Interviewer: A serine in a loop of the target, a DUF952 domain-containing protein, touches both chains of our antibody Fv.

The target is: MYDFKVNFLYKILLTSHELPPLSSLEIPIPLTPLDKKDGFIHLSNSTQVIQTAVRFFGNEDEILVLKISYNQNGIKENVKWEAPPELEERFPHLYGDLLIKHIIDIVQVKRLKKGGDKGFEWPEGWLET

The starting design is: VH: QVQLVQSGAEVKKPGASVKVSCKASGYTFTSSVINWVRQAPGQGLEWMGEIKIGLGITYYDEKFQGRVTMTRDTSISTAYMELSRLRSDDTAVYYCARNQSLLEPGFAYWGQGTTVTVSS VL: DIQMTQSPSFLSASVGDRVTITCRASQSVSDALAWYQQKPEKAPKRLIYKVSTLASGVPSRFSGSGSGTEFTLTISSLQPEDFATYYCQQFSSAPLTFGQGTKLEIK

Computed backbone of the complex, before any changes:
Amino acid sequence: MYDFKVNFLYKILLTSHELPPLSSLEIPIPLTPLDKKDGFIHLSNSTQVIQTAVRFFGNEDEILVLKISYNQNGIKENVKWEAPPELEERFPHLYGDLLIKHIIDIVQVKRLKKGGDKGFEWPEGWLET
Amino acid sequence: QVQLVQSGAEVKKPGASVKVSCKASGYTFTSSVINWVRQAPGQGLEWMGEIKIGLGITYYDEKFQGRVTMTRDTSISTAYMELSRLRSDDTAVYYCARNQSLLEPGFAYWGQGTTVTVSS
Amino acid sequence: DIQMTQSPSFLSASVGDRVTITCRASQSVSDALAWYQQKPEKAPKRLIYKVSTLASGVPSRFSGSGSGTEFTLTISSLQPEDFATYYCQQFSSAPLTFGQGTKLEIK
């Protein structure tokens, strides 16, 4: 319903976040401390990921970003689009594991010099709806 | 055309180290994971580990932990596998390999192999 | 570690025969399984990935089936160029283990 135009979701990780072997298709990405506390994986759409990077990762010189195909088993059926109490905007929350096989691509994104509403240098054409 | 081209054969004495190179071409090297696989004479295939080229992050089979080091030089599109404290049972052909994509399991591309012989 | 056991280890067959090779995993590997052909002094060649998907350029006489812990490679009508050693490999969890191999020889 809220998702009929969505093809990709995104997850921001610190560069220090432990990744499993990328050839181990059935292994879950370890939860972040926030995801573990909240009981679901915080994801973003292509517009939200830019805002999330600026707001919560602005002190990082570099971040990792995972690109996830939304329309696949284990993702779409386990995502709830939920709004924080004070906002109308809904964010995709994954209630389930994020496995290596769900990941389309991983990039390292560098922070731009301070200023602007993006904060980071995104690869051209990489963020897609 | 994707190619993985490995360095030439090596003869080593026990206790030495060997460093095998794997030069990639025909694709974006930094977007790949390079795997190393070896095969002792007359034996099967043995996976040794992987390196996420763009990130430089490695994962080794426990059997080789402490003796193997996988690295890369992105300026020349080359991956390396170094095996130290060589023993005679490390005599094998060493291959580098990669999948077609993250979504397509199995190693679609293989280097030609590098023979390493460990003898007194 | 996930152990992959192939059977038979050796197989003697004639051109035109139908051949079946089995691969068993010690625990479920889902559909994360590939098959390889290796000829003497050559690198392995991927035949099949995701259990049953034929790799590009591989003849249709090769097929794969199975799920979870038991998998089968079938060659429907052997050709002279099919005499080789065949390996399965799991991609479910590292270490990415291979079966011990099945050597297919001409009778």

How should we read the results?

Designer: Structures and binding outcomes alike are computed, with nothing measured. Numbering is sequential along each chain. Binder residues carry VH or VL; unprefixed ones, like that serine, S23, are the target's.

Interviewer: Is the design a worse binder after VH E50Y?

Designer: Yes, it is predicted to bind far worse. The glutamate hydrogen-bonds to S23 and the backbones of L22 and S23. The mutant has no reliable pose, perhaps because a bulky ring cannot reproduce those bonds.

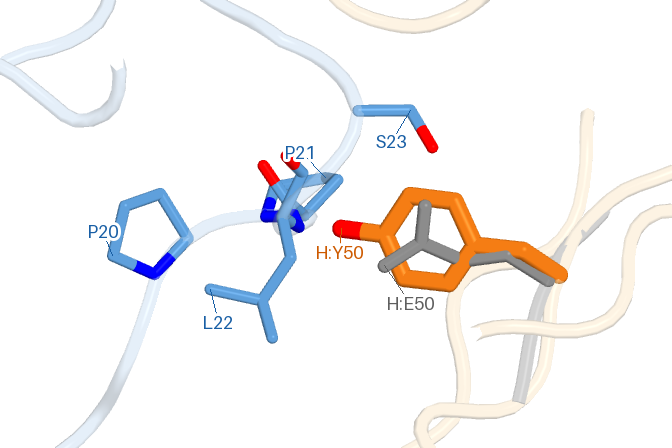
VH E50Y overlaid on the earlier pose near P21, L22 and S23, with old side chain gray, new orange and target blue. Dashes in these pictures mark polar contacts in a single prediction; the text follows the consensus of the predictions, so the two can differ.

Interviewer: With VL S30Y, F91W and S92T, does it hold on as well?

Designer: No, its predicted hold is far weaker. The original residues lie against L25 and E26, with VL F91 and S92 bonding backbone to backbone. Larger side chains may crowd that pairing, but the mutant's placement is uncertain.

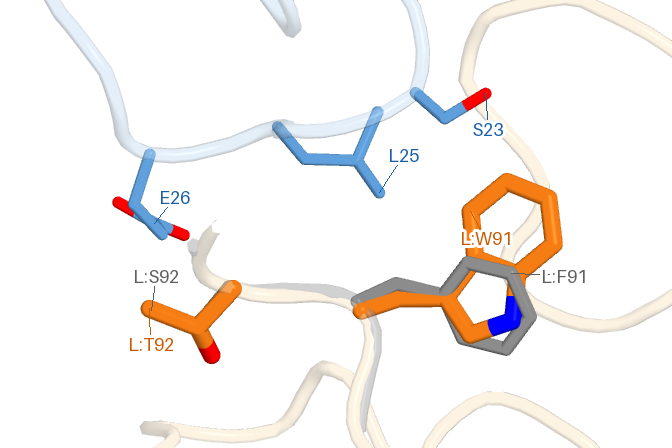
VL F91W and S92T beside L25 and E26.

Interviewer: True or false: VH K52Y with VL L96H binds less tightly.

Designer: True, in the prediction. The tyrosine keeps lysine's contact with L22, while the histidine keeps S23 and adds a hydrogen bond to S24. These contacts don't explain the loss.

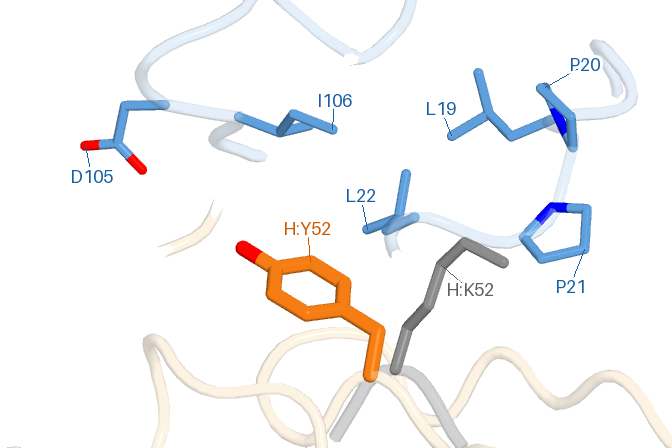
VH K52Y near L19, L22 and D105.

Interviewer: Is binding worse after VH K52R with VL F91V and S93Y?

Designer: Yes, far worse as modelled, with no dependable pose. The original residues touch L22, L25 and I27 respectively. Valine may cover L25 poorly, though no substitution is tested alone.

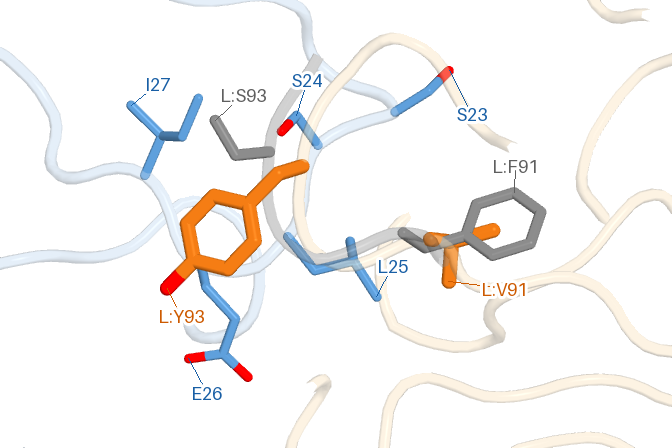
VL F91V and S93Y near L25 and I27.

Interviewer: Does VH E50D with VL A94V hold on as well?

Designer: No, its computed hold is far weaker and its position unresolved. Aspartate keeps the charge but may fall short of S23; valine may crowd the spot where alanine meets P21 and S24.

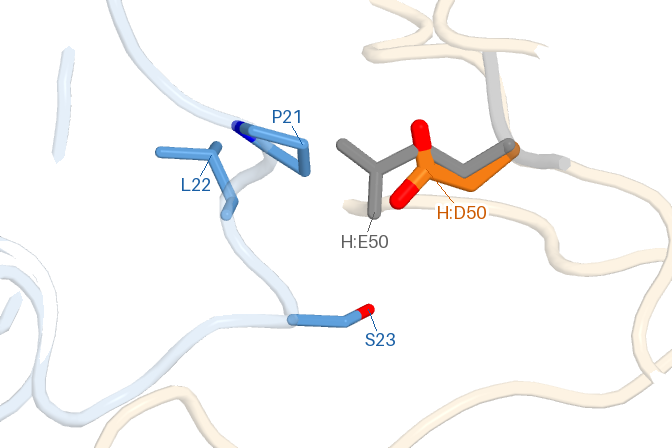
VH E50D beside P21, L22 and S23.

Interviewer: True or false: VH L103Q binds less tightly.

Designer: False; it is predicted to bind far more tightly, and becomes the running best. In CDR-H3, leucine only rests against I104. Glutamine keeps that contact, adds I103, and hydrogen-bonds to Q72 and the K101 backbone. Its amide probably satisfies polar groups that leucine cannot.

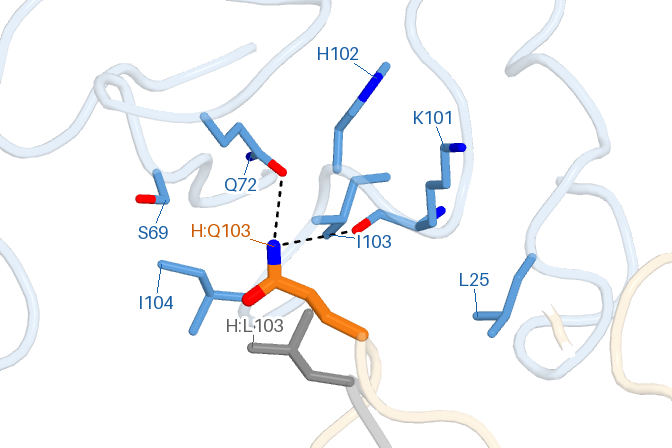
VH L103Q among Q72, K101, I103 and I104.

Interviewer: Is that design worse after VH V33L and E50H with VL S30R?

Designer: Yes, predicted binding is far worse, and no clear pose emerges. VH V33 only grazes the loop and VL S30 touches E26; losing the glutamate's hydrogen bonds is a plausible cause.

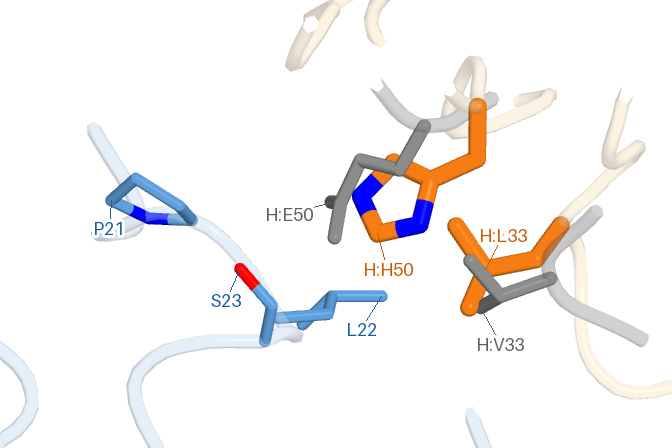
VH E50H and V33L near L22 and S23.

Interviewer: Does VH Y59L with VL S30T keep its hold?

Designer: No, it is expected to hold far less well. The tyrosine lies against P21 and the serine against E26. Aromatic rings suit proline, but without a trustworthy mutant pose, that explanation is tentative.

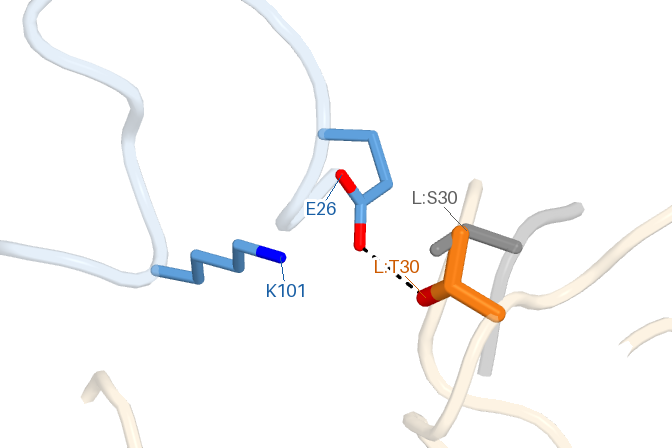
VL S30T near E26 and K101.

Interviewer: True or false: VH K52F with VL S92A binds less tightly.

Designer: False; modelled binding is tighter, and both carry forward. In the running best, lysine touches L22 and forms a salt bridge with D105. Phenylalanine trades that bridge for a hydrophobic patch of L19, L22, L64 and I106. Alanine keeps the backbone bond to E26 but loses the one to L25. The ring's packing may drive the gain, though it isn't isolated.

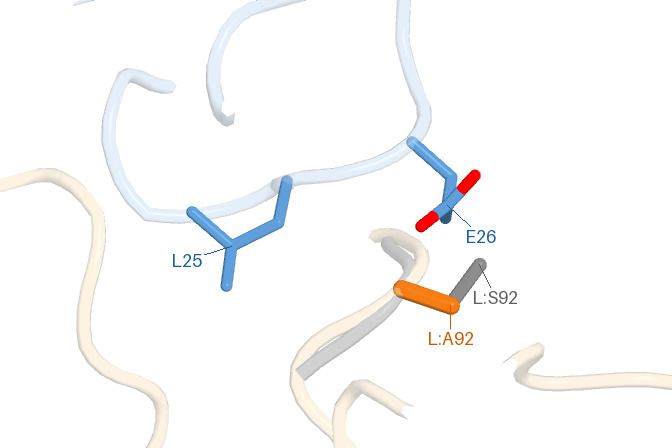
VL S92A beside L25 and E26.

Interviewer: Is binding worse after VH Q103L with VL S30T and L96V?

Designer: Yes, far worse by prediction. Leucine loses the K101 backbone bond, and valine nearly lets go of S23. Threonine's new hydrogen bond to E26 apparently cannot compensate.

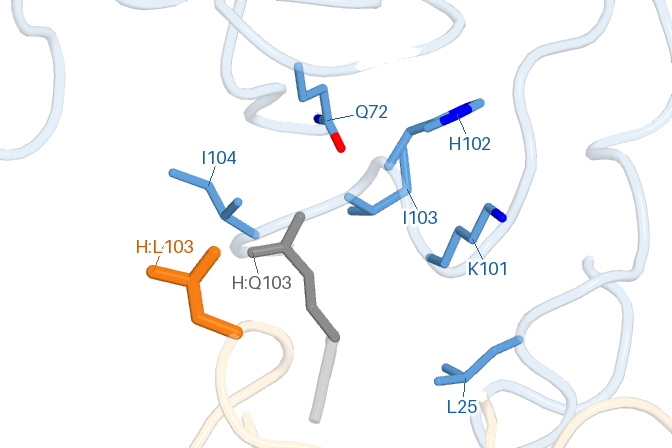
VH Q103L near K101, I103 and I104.

Interviewer: With VH G54N and P105W, does it hold on as well?

Designer: No, its computed hold is weaker. Asparagine swaps glycine's backbone bond to Q108 for a bond to the I106 backbone, while tryptophan, like proline, touches L25. VH F52 loses L19 and L64, suggesting that CDR-H2 sits less snugly.

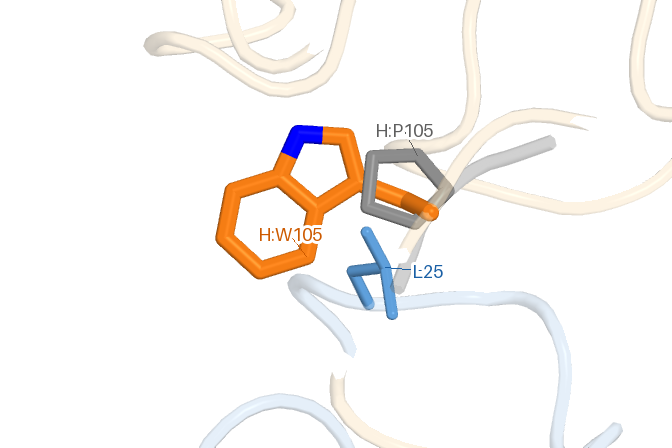
VH P105W beside L25.

Interviewer: True or false: VH E50M and Q103L with VL S30K bind less tightly.

Designer: True, far less tightly as modelled, with no settled pose. Lysine might complement E26, but the VH substitutions remove side chains that hydrogen-bond to L22, S23 and K101.

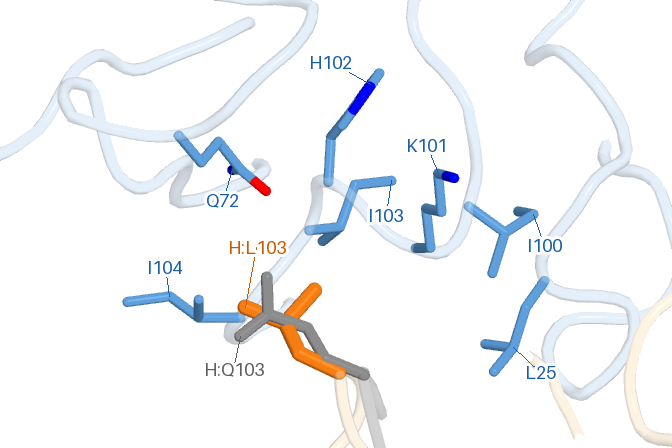
VH Q103L overlaid on the earlier pose near K101 and I104.

Interviewer: Is it a worse binder after VH L102F?

Designer: No, predicted binding is about the same. Phenylalanine keeps leucine's contacts with I103, D105 and I106 and reaches L22, without evident benefit. The running best stays.

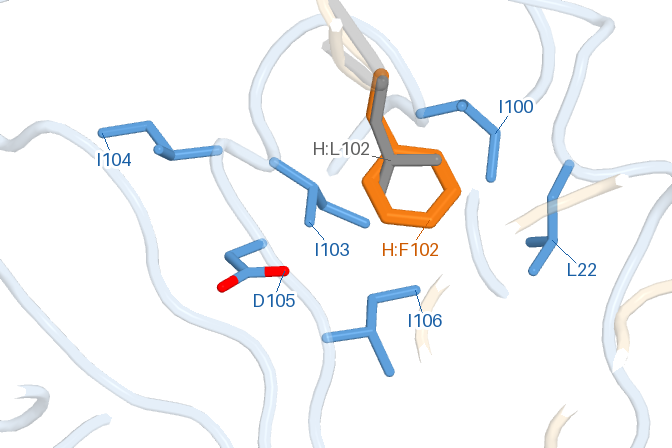
VH L102F among L22, I103, D105 and I106.

Interviewer: Does the mutant with VH I57R, N99L and L102F hold on as well?

Designer: Yes, and better, the prediction says, so all three are kept. Isoleucine only brushes L19, whereas arginine hydrogen-bonds to the T15 and H17 backbones. Leucine meets S23, where asparagine has no steady contact. Phenylalanine adds L22, L25 and I100 while leaving D105. Since it is neutral alone, the gain probably needs one or both partners.

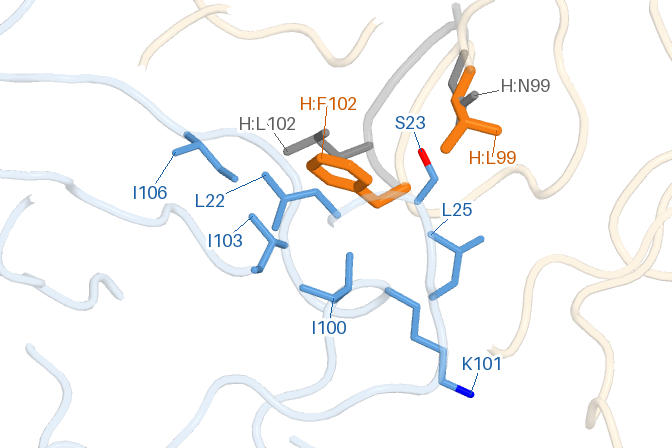
VH L102F and N99L near L22, S23, L25 and I100.

Interviewer: True or false: VH E50L and F52L with VL V29R bind less tightly.

Designer: True; computed binding is far weaker. VH L50 touches the loop without glutamate's hydrogen bonds, and VH L52 keeps only L22 of the hydrophobic patch. Both losses plausibly matter. VL V29 hardly reaches E26, and arginine finds no steady partner.

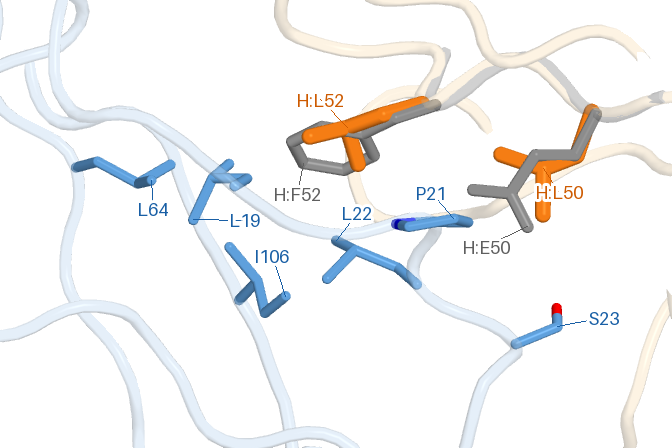
VH E50L and F52L near L19, L22, S23 and L64.

Interviewer: Is binding worse after VH S31N and F102W?

Designer: No, it is predicted to be about equal, so neither is kept. Asparagine hydrogen-bonds to D105, which serine only skims. Tryptophan trades packing against L22 for a bond to its backbone, and adds I104 and D105. VH F52 loses L19, possibly offsetting those gains.

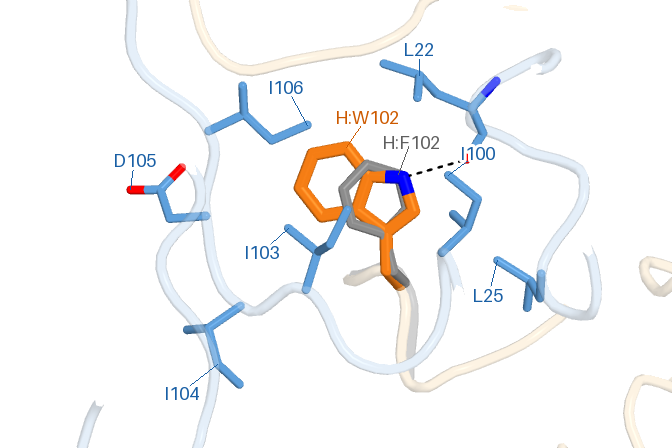
VH F102W among L22, L25, I104 and D105.

Interviewer: Which design comes out best?

Designer: The one with VH K52F, I57R, N99L, L102F and L103Q plus VL S92A. It is predicted to bind far better than the start, with a confidently modelled interface.

Its sequence is: VH: QVQLVQSGAEVKKPGASVKVSCKASGYTFTSSVINWVRQAPGQGLEWMGEIFIGLGRTYYDEKFQGRVTMTRDTSISTAYMELSRLRSDDTAVYYCARLQSFQEPGFAYWGQGTTVTVSS VL: DIQMTQSPSFLSASVGDRVTITCRASQSVSDALAWYQQKPEKAPKRLIYKVSTLASGVPSRFSGSGSGTEFTLTISSLQPEDFATYYCQQFASAPLTFGQGTKLEIK

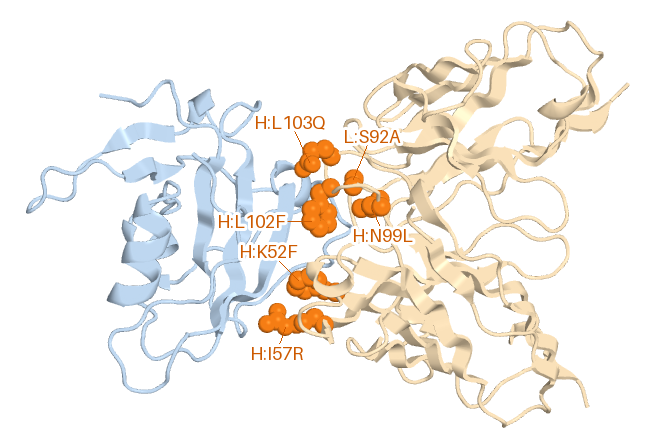
The final complex, target pale blue and binder pale orange, with substituted side chains as orange spheres.

Interviewer: What does this target want from a binder?

Designer: The predictions favor hydrogen bonds to its backbone, surrounded by hydrophobic packing. That means glutamate at VH 50 for L22 and S23, and glutamine at VH 103 for K101, the only gain traced to a single substitution. With support only from combinations, they favor phenylalanine at VH 52 for the patch around L22, arginine at VH 57 and leucine at VH 99. VH 102 accepts several large hydrophobic side chains.

They also favor keeping VH Y59 against P21, and VL F91 with a small residue at VL 92 along L25 and E26. Avoid replacing VH E50 or adding bulk to CDR-L3: every mutant doing either fares worse, although most carry other substitutions too. Extra contacts alone do not guarantee better predicted binding.